# Fitting a helical minibinder to a ChsH2 OB-fold domain protein

The site posed a problem of mixed chemistry. Hydrophobic side chains on the target's strands lay near a proline-containing, positively charged loop, and a binder had to cover the greasy surface while accommodating the polar groups beside it.

The target was a ChsH2 C-terminal OB-fold domain-containing protein from Actinomycetota, possibly a single domain of it: MSAKQERIVANVVAPLDFTYNYRVGQYIERYIKGLGQKKILGVKCPGDGAIVVPPRKYCGKCNSIMTEWVELGTGGTIENYTIGHVTMNKGLLENADAPSVLALIKLDGATSLLPAEVKDIAPADVRVGMRVKAVFKDSPEDSLADLSHFEPVDQGVDK

The starting design was a 63-residue minibinder that met the site with its first helix: SDSFLEILKVFLDIYYYFLRDDGRLKDERAQDALERARSAIKSGDYEEAEKALQIIYEIMKSF

Co-folded model of the target and the binder:
């Protein structure tokens, strides 16, 4: 029997919407499911129009509840980066044996920044303003690692 | 003050919201790790900040 929150009991006079809103982690879960389908989902703030990736329930600026889901493209721009012995595993930081590029990516249409590893480029050639595209894991494992990294795009990058 | 510290701040913000959405912000271990990461980033202690973020990662893995 779940005891700690309002998730208790089949007979709860809760509308269907309350039942769905009771589940913790729905934003993270939906984001990860999107990654497994090679999609990057975000949410739009009704109060200020921010497009937030990864998605979350509350806008950090105006505290509005964000319920409008949007699918973003996979193209973006490097806003900042570092080169070092840090890599990402399942969307999280780890130490690495070889130098890697860790960047903040502004996806086209997003207001927020997404940290990601950049591959398929010599670290000395990375620059702020460089265009990149998302690379997804071929065999999804239902985790943040399903978004593997970003890599440079050709001059014919979409808009 | 450098690119790595900025990136760590973004990671901390993302981890905070993942923990918040997962209902883990009341967890004392998560709160301690978040405070530790915030303090380390403020002081520019990269190694300490990384350690604190890895504790948060382990908490998230248990979900």
């Amino acid at each position: 029997m779940s005891a700690k929150q309002e998730r208790i009991v089949a007979n709860v006079v809760a509308p269907l919407d309350f039942t769905y809103n009771y589940r913790v982690g729905q934003y993270i879960e939906r984001y990860i499911k999107g990654l497994g389908q090679k999609k990057i989902l975000g949410v739009k703030c009704p109060g200020d129009g921010a497009i937030v990736v990864p998605p979350r329930k509350y806008c950090g600026k105006c505290n509005s509840i964000m319920t409008e889901w949007v699918e973003l493209g996979t193209g973006g721009t490097i806003e900042n980066y570092t080169i070092g012995h840090v890599t990402m595993n399942k969307g999280l930081l780890e130490n690495a044996d070889a130098p890697s590029v860790l960047a903040l990516i502004k996806l086209d249409g997003a207001t927020s920044l997404l940290p990601a590893e950049v591959k398929d480029i010599a670290p000395a050639d990375v620059r702020v303003g460089m265009r990149v595209k998302a690379v997804f894991k071929d065999s999804p494992e239902d985790s943040l690692a399903d978004l593997s990294h970003f890599e440079p795009v050709d001059q014919g990058v979409d808009k | 003050s450098d690119s790595f510290l900025e990136i760590l701040k973004v990671f901390l913000d993302i981890y905070y919201y993942f923990l918040r959405d997962d209902g883990r912000l009341k967890d004392e271990r998560a709160q301690d790790a978040l405070e530790r990461a915030r303090s380390a980033i403020k002081s520019g202690d990269y190694e300490e900040a990384e350690k604190a973020l890895q504790i948060i990662y382990e908490i998230m893995k248990s979900f």

Nothing was measured experimentally; all structures and binding effects were computational predictions. Each variant was made from, and compared with, the best design up to that point, called the working design. Substitutions always refer to the binder.

## 1. K61E

K61E reversed a charge in the binder's terminal loop, where lysine had no steady target contact. The variant underperformed in silico. It could not be docked reliably, and no lost contact explained why.

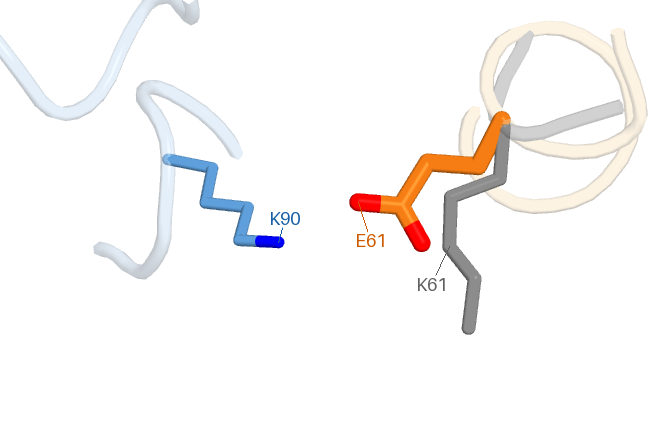
K61E overlaid on the earlier pose near target K90, with the old side chain gray, the new one orange and target residues blue. These views use one predicted model apiece and draw its polar contacts as dashes; the description keeps to bonds found in a majority of the models.

## 2. D22N

D22N neutralized a helix 1 aspartate that grazed target V24, G25 and I28. Predicted affinity fell. The binding mode became uncertain despite the similar shape, hinting that the carboxylate mattered.

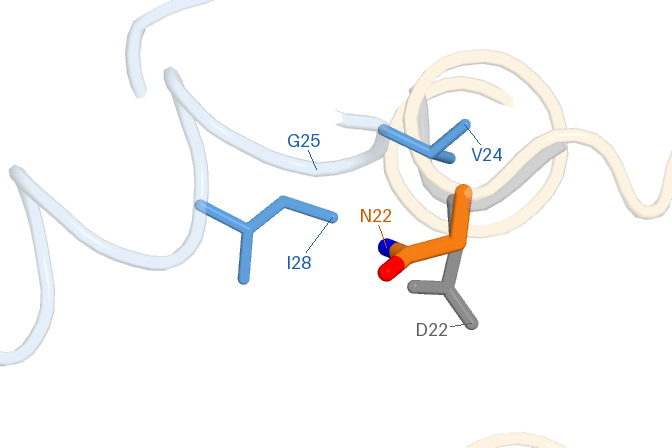
D22N overlaid on the earlier pose beside target V24, G25 and I28.

## 3. I14K and M60L

I14K replaced a helix 1 isoleucine resting against target P54 and P115, while M60L altered a helix 3 residue with no lasting contact. The pair was predicted to be deleterious. No dependable complex emerged. Burying a charge between prolines was a plausible cost, although the substitutions were not separated.

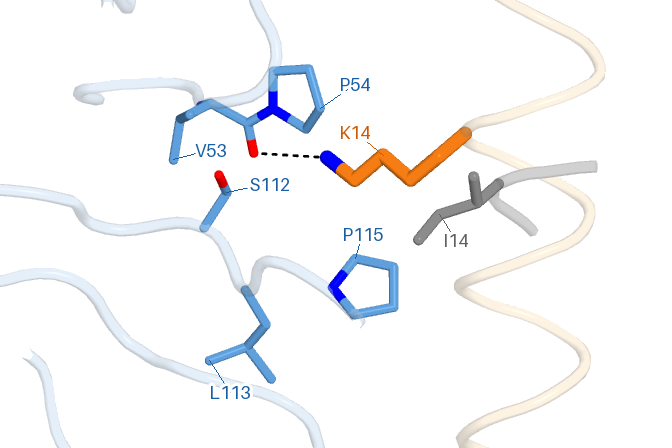
I14K among target V53, P54, S112, L113 and P115.

## 4. D22W

D22W put a large indole where aspartate had brushed target V24, G25 and I28. This was predicted to be damaging. The model gave no trustworthy placement; as with asparagine, losing the carboxylate may have been the cause.

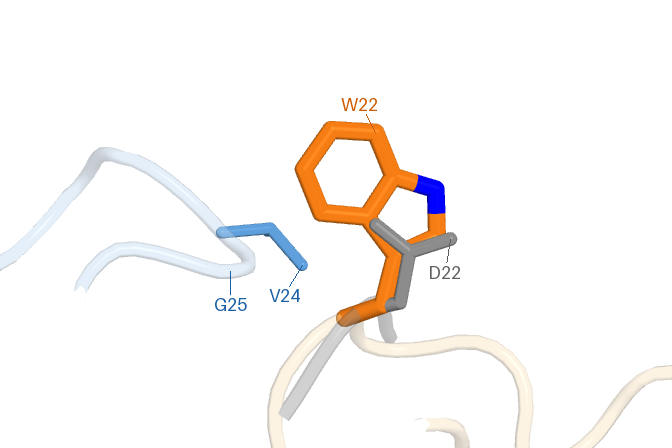
D22W overlaid on the earlier pose beside target V24 and G25.

## 5. F18L

F18L removed a helix 1 aromatic ring that lay against target I28, P54 and L144. The leucine variant underperformed in silico. Its pose was unresolved, but a smaller side chain probably could not span this hydrophobic patch.

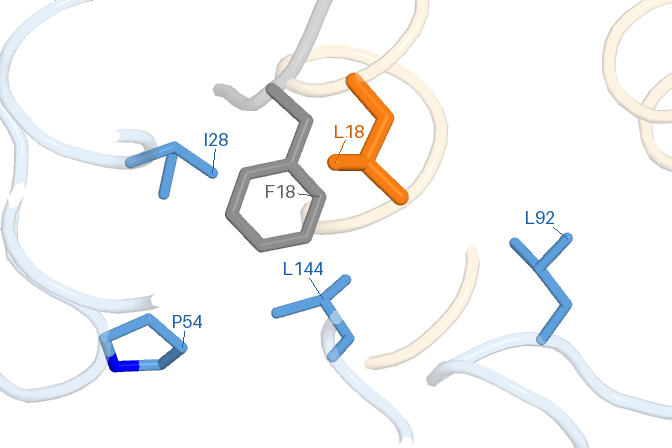
F18L with target I28, P54, L92 and L144.

## 6. Y15T

Y15T shortened a helix 1 tyrosine that had no persistent target contact. The change was predicted to be neutral and was not kept. Threonine made no steady contact either, though the binder shifted and its D13 lost a salt bridge to target R56.

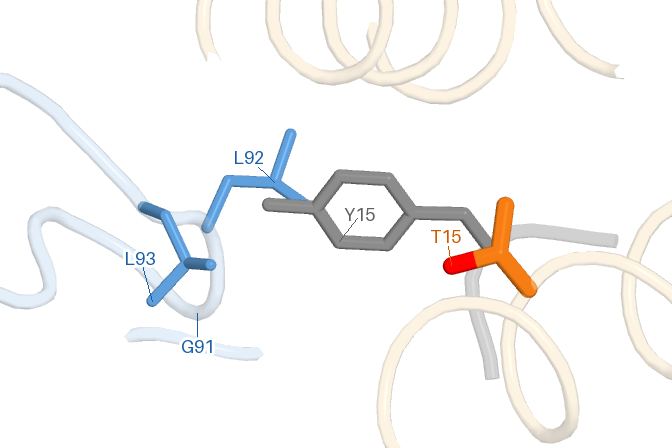
Y15T near target G91, L92 and L93.

## 7. S3Q and Y17Q

Both substitutions lay in helix 1. S3 had hydrogen-bonded to target N80 and the Y81 backbone, and Y17 had leaned on target R56. With glutamine at both, predicted affinity fell. The geometry was uncertain, and either the longer polar group at 3 or the missing ring at 17 could have been responsible.

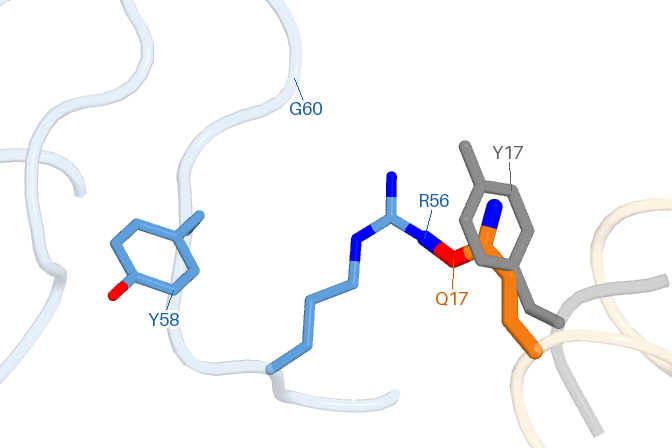
Y17Q with target R56, Y58 and G60.

## 8. D21Y

D21Y enlarged a helix 1 aspartate lying loosely against target G25, Y27, I28, R56 and K57. It was predicted to be deleterious. No convincing arrangement was found; a short acid presumably suited this confined, basic spot better than a bulky ring.

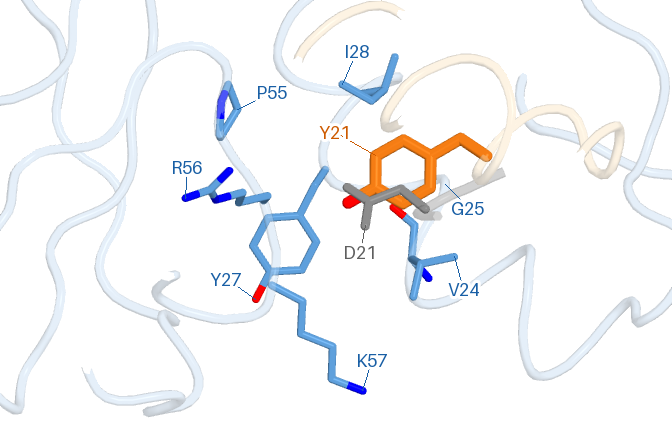
D21Y among target V24, G25, Y27, I28, P55, R56 and K57.

## 9. E6M

E6M replaced a helix 1 glutamate that hydrogen-bonded to target N80 and lay against both N80 and L104. Methionine was predicted to be tolerated, without gain, and the working design stood. It only skimmed those residues, suggesting that the hydrogen bond contributed little.

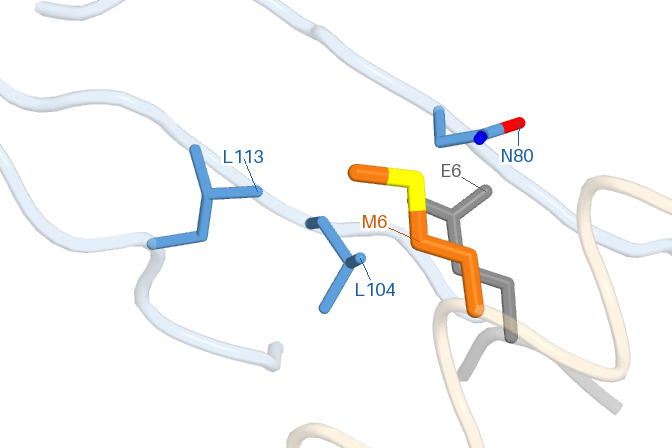
E6M with target N80, L104 and L113.

## 10. I14A

I14A cut back the isoleucine seated against target P54 and P115. Predicted affinity dropped. The binder had no reliable placement. Taken with the lysine variant, this suggested that the prolines needed a sizeable nonpolar partner.

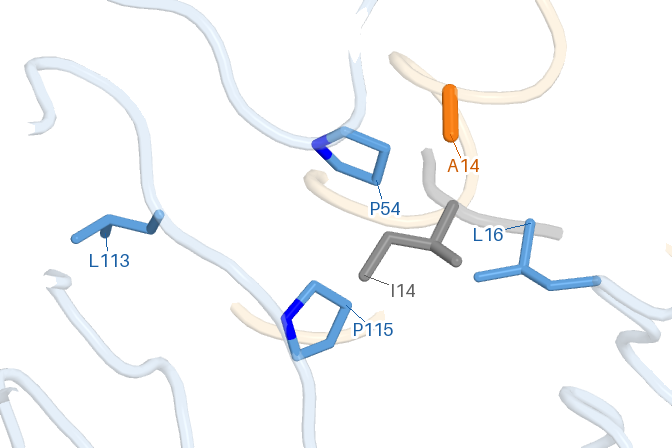
I14A with target L16, P54, L113 and P115.

## 11. F4Y

F4Y added a hydroxyl to a ring near the start of helix 1 that touched target T82. The variant outperformed in silico and became the working design. Y4 also reached target V86 and L102. Elsewhere, binder Y15 and Y57 gained hydrogen bonds to the target backbone at G91 and K90, respectively, and binder Q54 met target L92. The benefit probably came from broader seating of the binder, since Y4 itself showed no hydrogen bond.

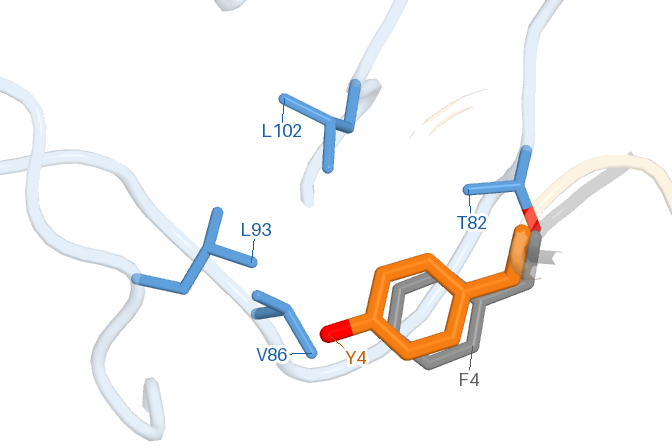
F4Y with target T82, V86, L93 and L102.

## 12. D13H

D13H replaced the helix 1 aspartate that formed a salt bridge with target R56. It was predicted to be severely damaging. No credible pose remained. Histidine, mostly neutral, could not offer arginine a countercharge, but the bridge had vanished harmlessly with Y15T, so histidine's bulk may also have mattered.

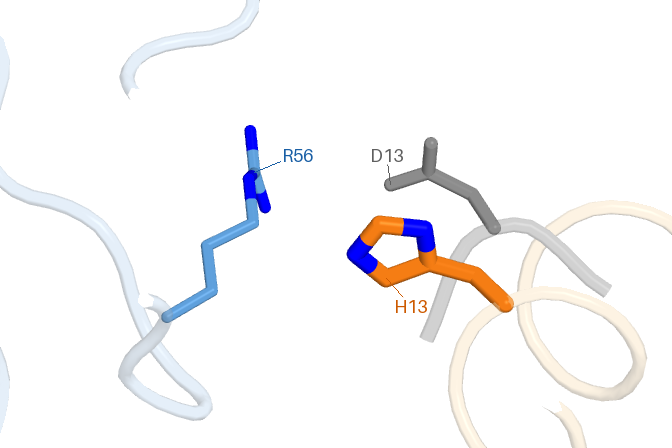
D13H beside target R56.

## 13. F18W

F18W enlarged the ring that, in the working design, contacted target I28 and P54. Predicted affinity rose sharply, and the substitution was carried forward. Tryptophan kept those partners, reached target L144 and hydrogen-bonded to the target's P55 backbone. The indole apparently filled the patch that leucine could not, while its NH supplied a donor that phenylalanine lacked.

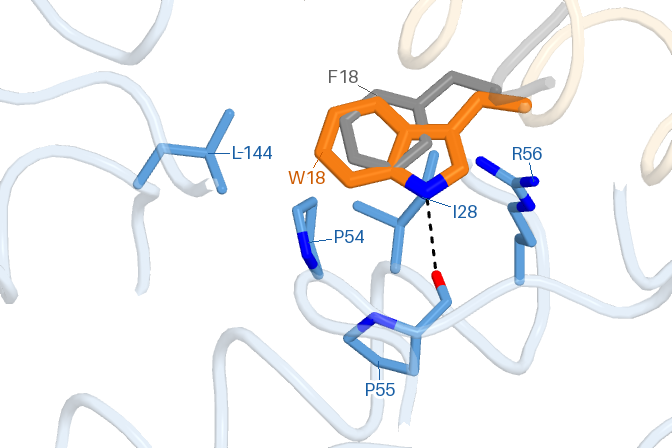
F18W with target I28, P54, P55, R56 and L144.

## 14. Q54R and E58N

In helix 3, Q54R replaced a glutamine touching target L92, and E58N a glutamate without steady contact. Together they were predicted to be beneficial, and both entered the working design. Binder R54 still lay against L92, N58 remained free of the target, and binder Y4 gained target L93. The added positive charge might have suited nearby target E94, but no salt bridge appeared, and neither substitution could be credited alone.

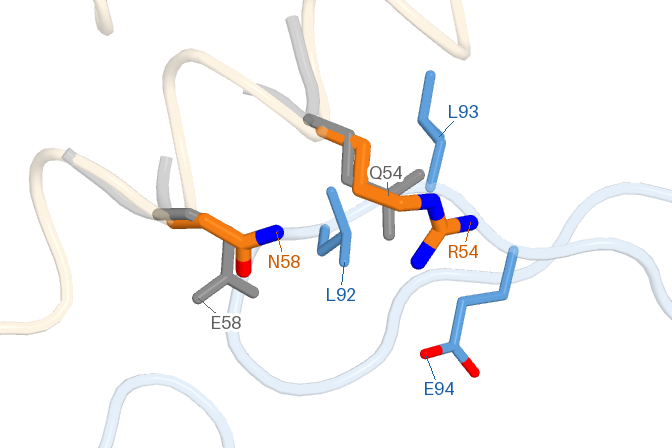
Q54R and E58N near target L92, L93 and E94.

## 15. F11L and W18I

Two helix 1 rings became aliphatic. F11 had contacted target M88, L93 and P115, while W18 had covered target I28, P54 and L144 and bonded to the P55 backbone. The variant underperformed badly in silico. L11 lost P115, and I18 retained only I28. Binder E6 and I7 picked up target L104 and A103, respectively, which evidently did not repay the lost aromatic surface and hydrogen bond.

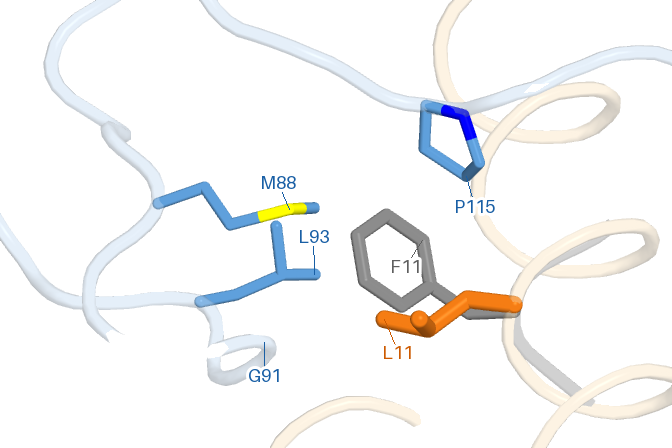
F11L with target M88, G91, L93 and P115.

## 16. F11Y and D22F

F11Y added a hydroxyl to the ring against target M88, L93 and P115. D22F replaced an aspartate that now hydrogen-bonded to the target's G25 backbone. The combination was predicted to be deleterious. Y11 kept the same partners, F22 settled against target V24, G25 and I28, and binder R54 bonded to the target's L93 backbone, but binder Y4 lost L93. Losing the aspartate's bond or burying a hydroxyl could each have outweighed the gains.

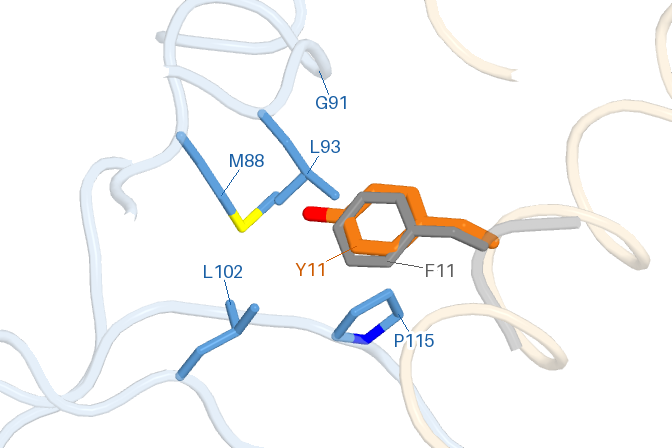
F11Y with target M88, G91, L93, L102 and P115.

## 17. I7S and D21E

I7S shrank a helix 1 isoleucine nestled among target Y81, T82, L102 and L104. D21E lengthened an aspartate that now lay against target R56 and K57 and bonded to the K57 backbone. Predicted affinity fell steeply. The binder adopted a different pose, with S7 out of steady contact and E21 just reaching the target's E6. Disturbing hydrophobic and polar anchors together probably dislodged the helix.

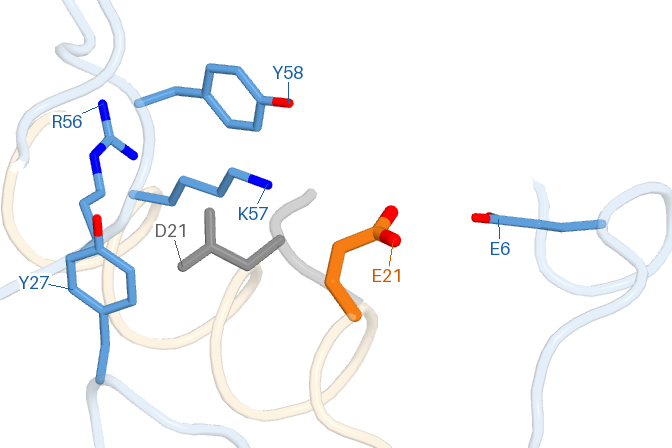
D21E with target E6, Y27, R56, K57 and Y58.

## 18. L53Y

L53Y changed a helix 3 leucine with no steady target contact. It was predicted to be highly damaging. Tyrosine lay against target L93 and bonded to its backbone, and binder E6, F11 and Y15 gained contacts. However, binder Y4 lost target V86 and L102, and binder D13 lost its bridge to target R56. The larger ring seemingly levered helix 1 out of its best position.

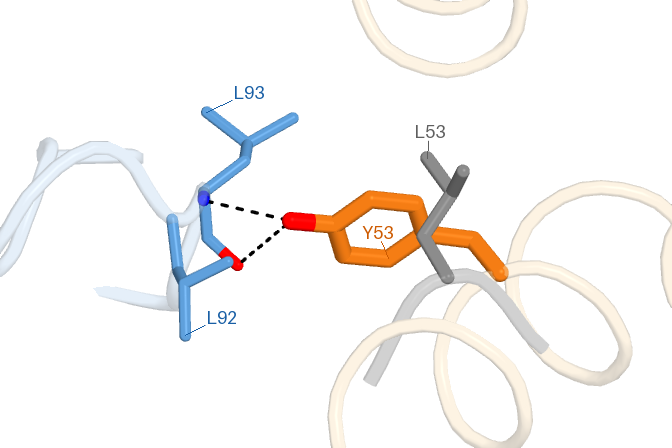
L53Y beside target L92 and L93.

## 19. F11Y and D27H

F11Y again altered the ring against target M88, L93 and P115, this time with D27H in a binder loop that made no steady contact. The variant greatly underperformed in silico. Y11 held only P115, H27 stayed off the target, and binder Y4 lost target L93, although binder E6 gained target L104. A hydroxyl may have been unwelcome in this nonpolar pocket, but F11Y was never tested alone.

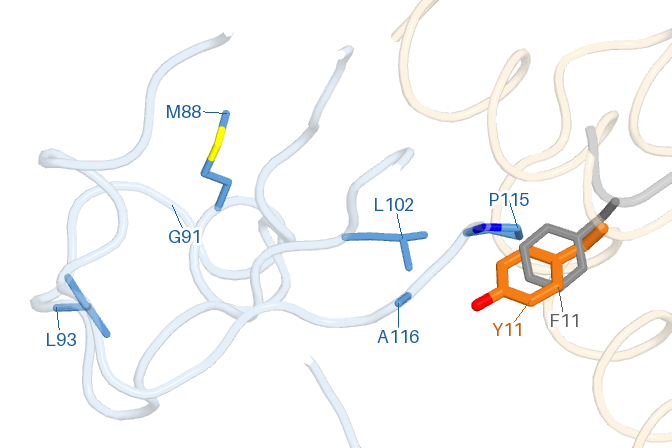
F11Y with target M88, G91, L93, L102, P115 and A116.

## What the predictions favored

The best design overall came from variant 14 and carried F4Y, F18W, Q54R and E58N. It far outperformed the starting design in silico, with a confidently modelled interface.

Final sequence: SDSYLEILKVFLDIYYYWLRDDGRLKDERAQDALERARSAIKSGDYEEAEKALRIIYNIMKSF

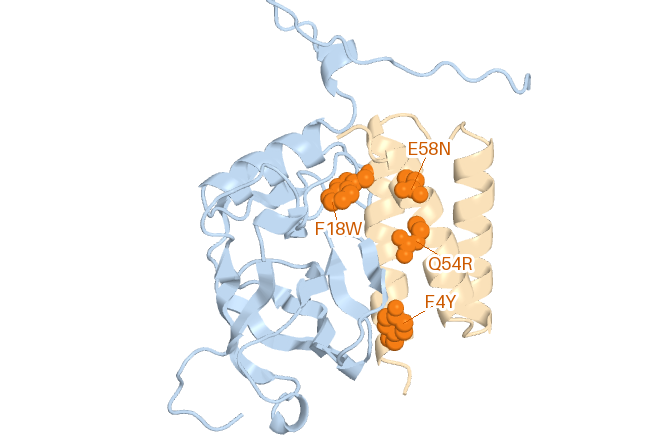
The whole final complex, with the target pale blue, the binder pale orange and side chains that differ from the start as orange spheres.

The predictions favored a continuous hydrophobic face on helix 1. Tyrosine at binder position 4, isoleucine at 7 and phenylalanine at 11 covered the target's strands, though 7 and 11 were changed only in pairs. Position 14 suited a substantial nonpolar side chain against target P54 and P115. Position 18 preferred tryptophan, which combined broad coverage with a backbone hydrogen bond.

Around that face, the models favored short acids at binder positions 13, 21 and 22, facing target R56, K57 and G25. Binder S3 and Y17 held the edges, and R54 and Y57 on helix 3 met target K90 to L92. Positions 6 and 15 were tolerant when tested in the starting design.

The predictions argued against shrinking or charging the hydrophobic anchors, replacing those aspartates, reversing the charge at 61 or placing a bulky ring at 53. New contacts were favored when the existing ones along helix 1 survived.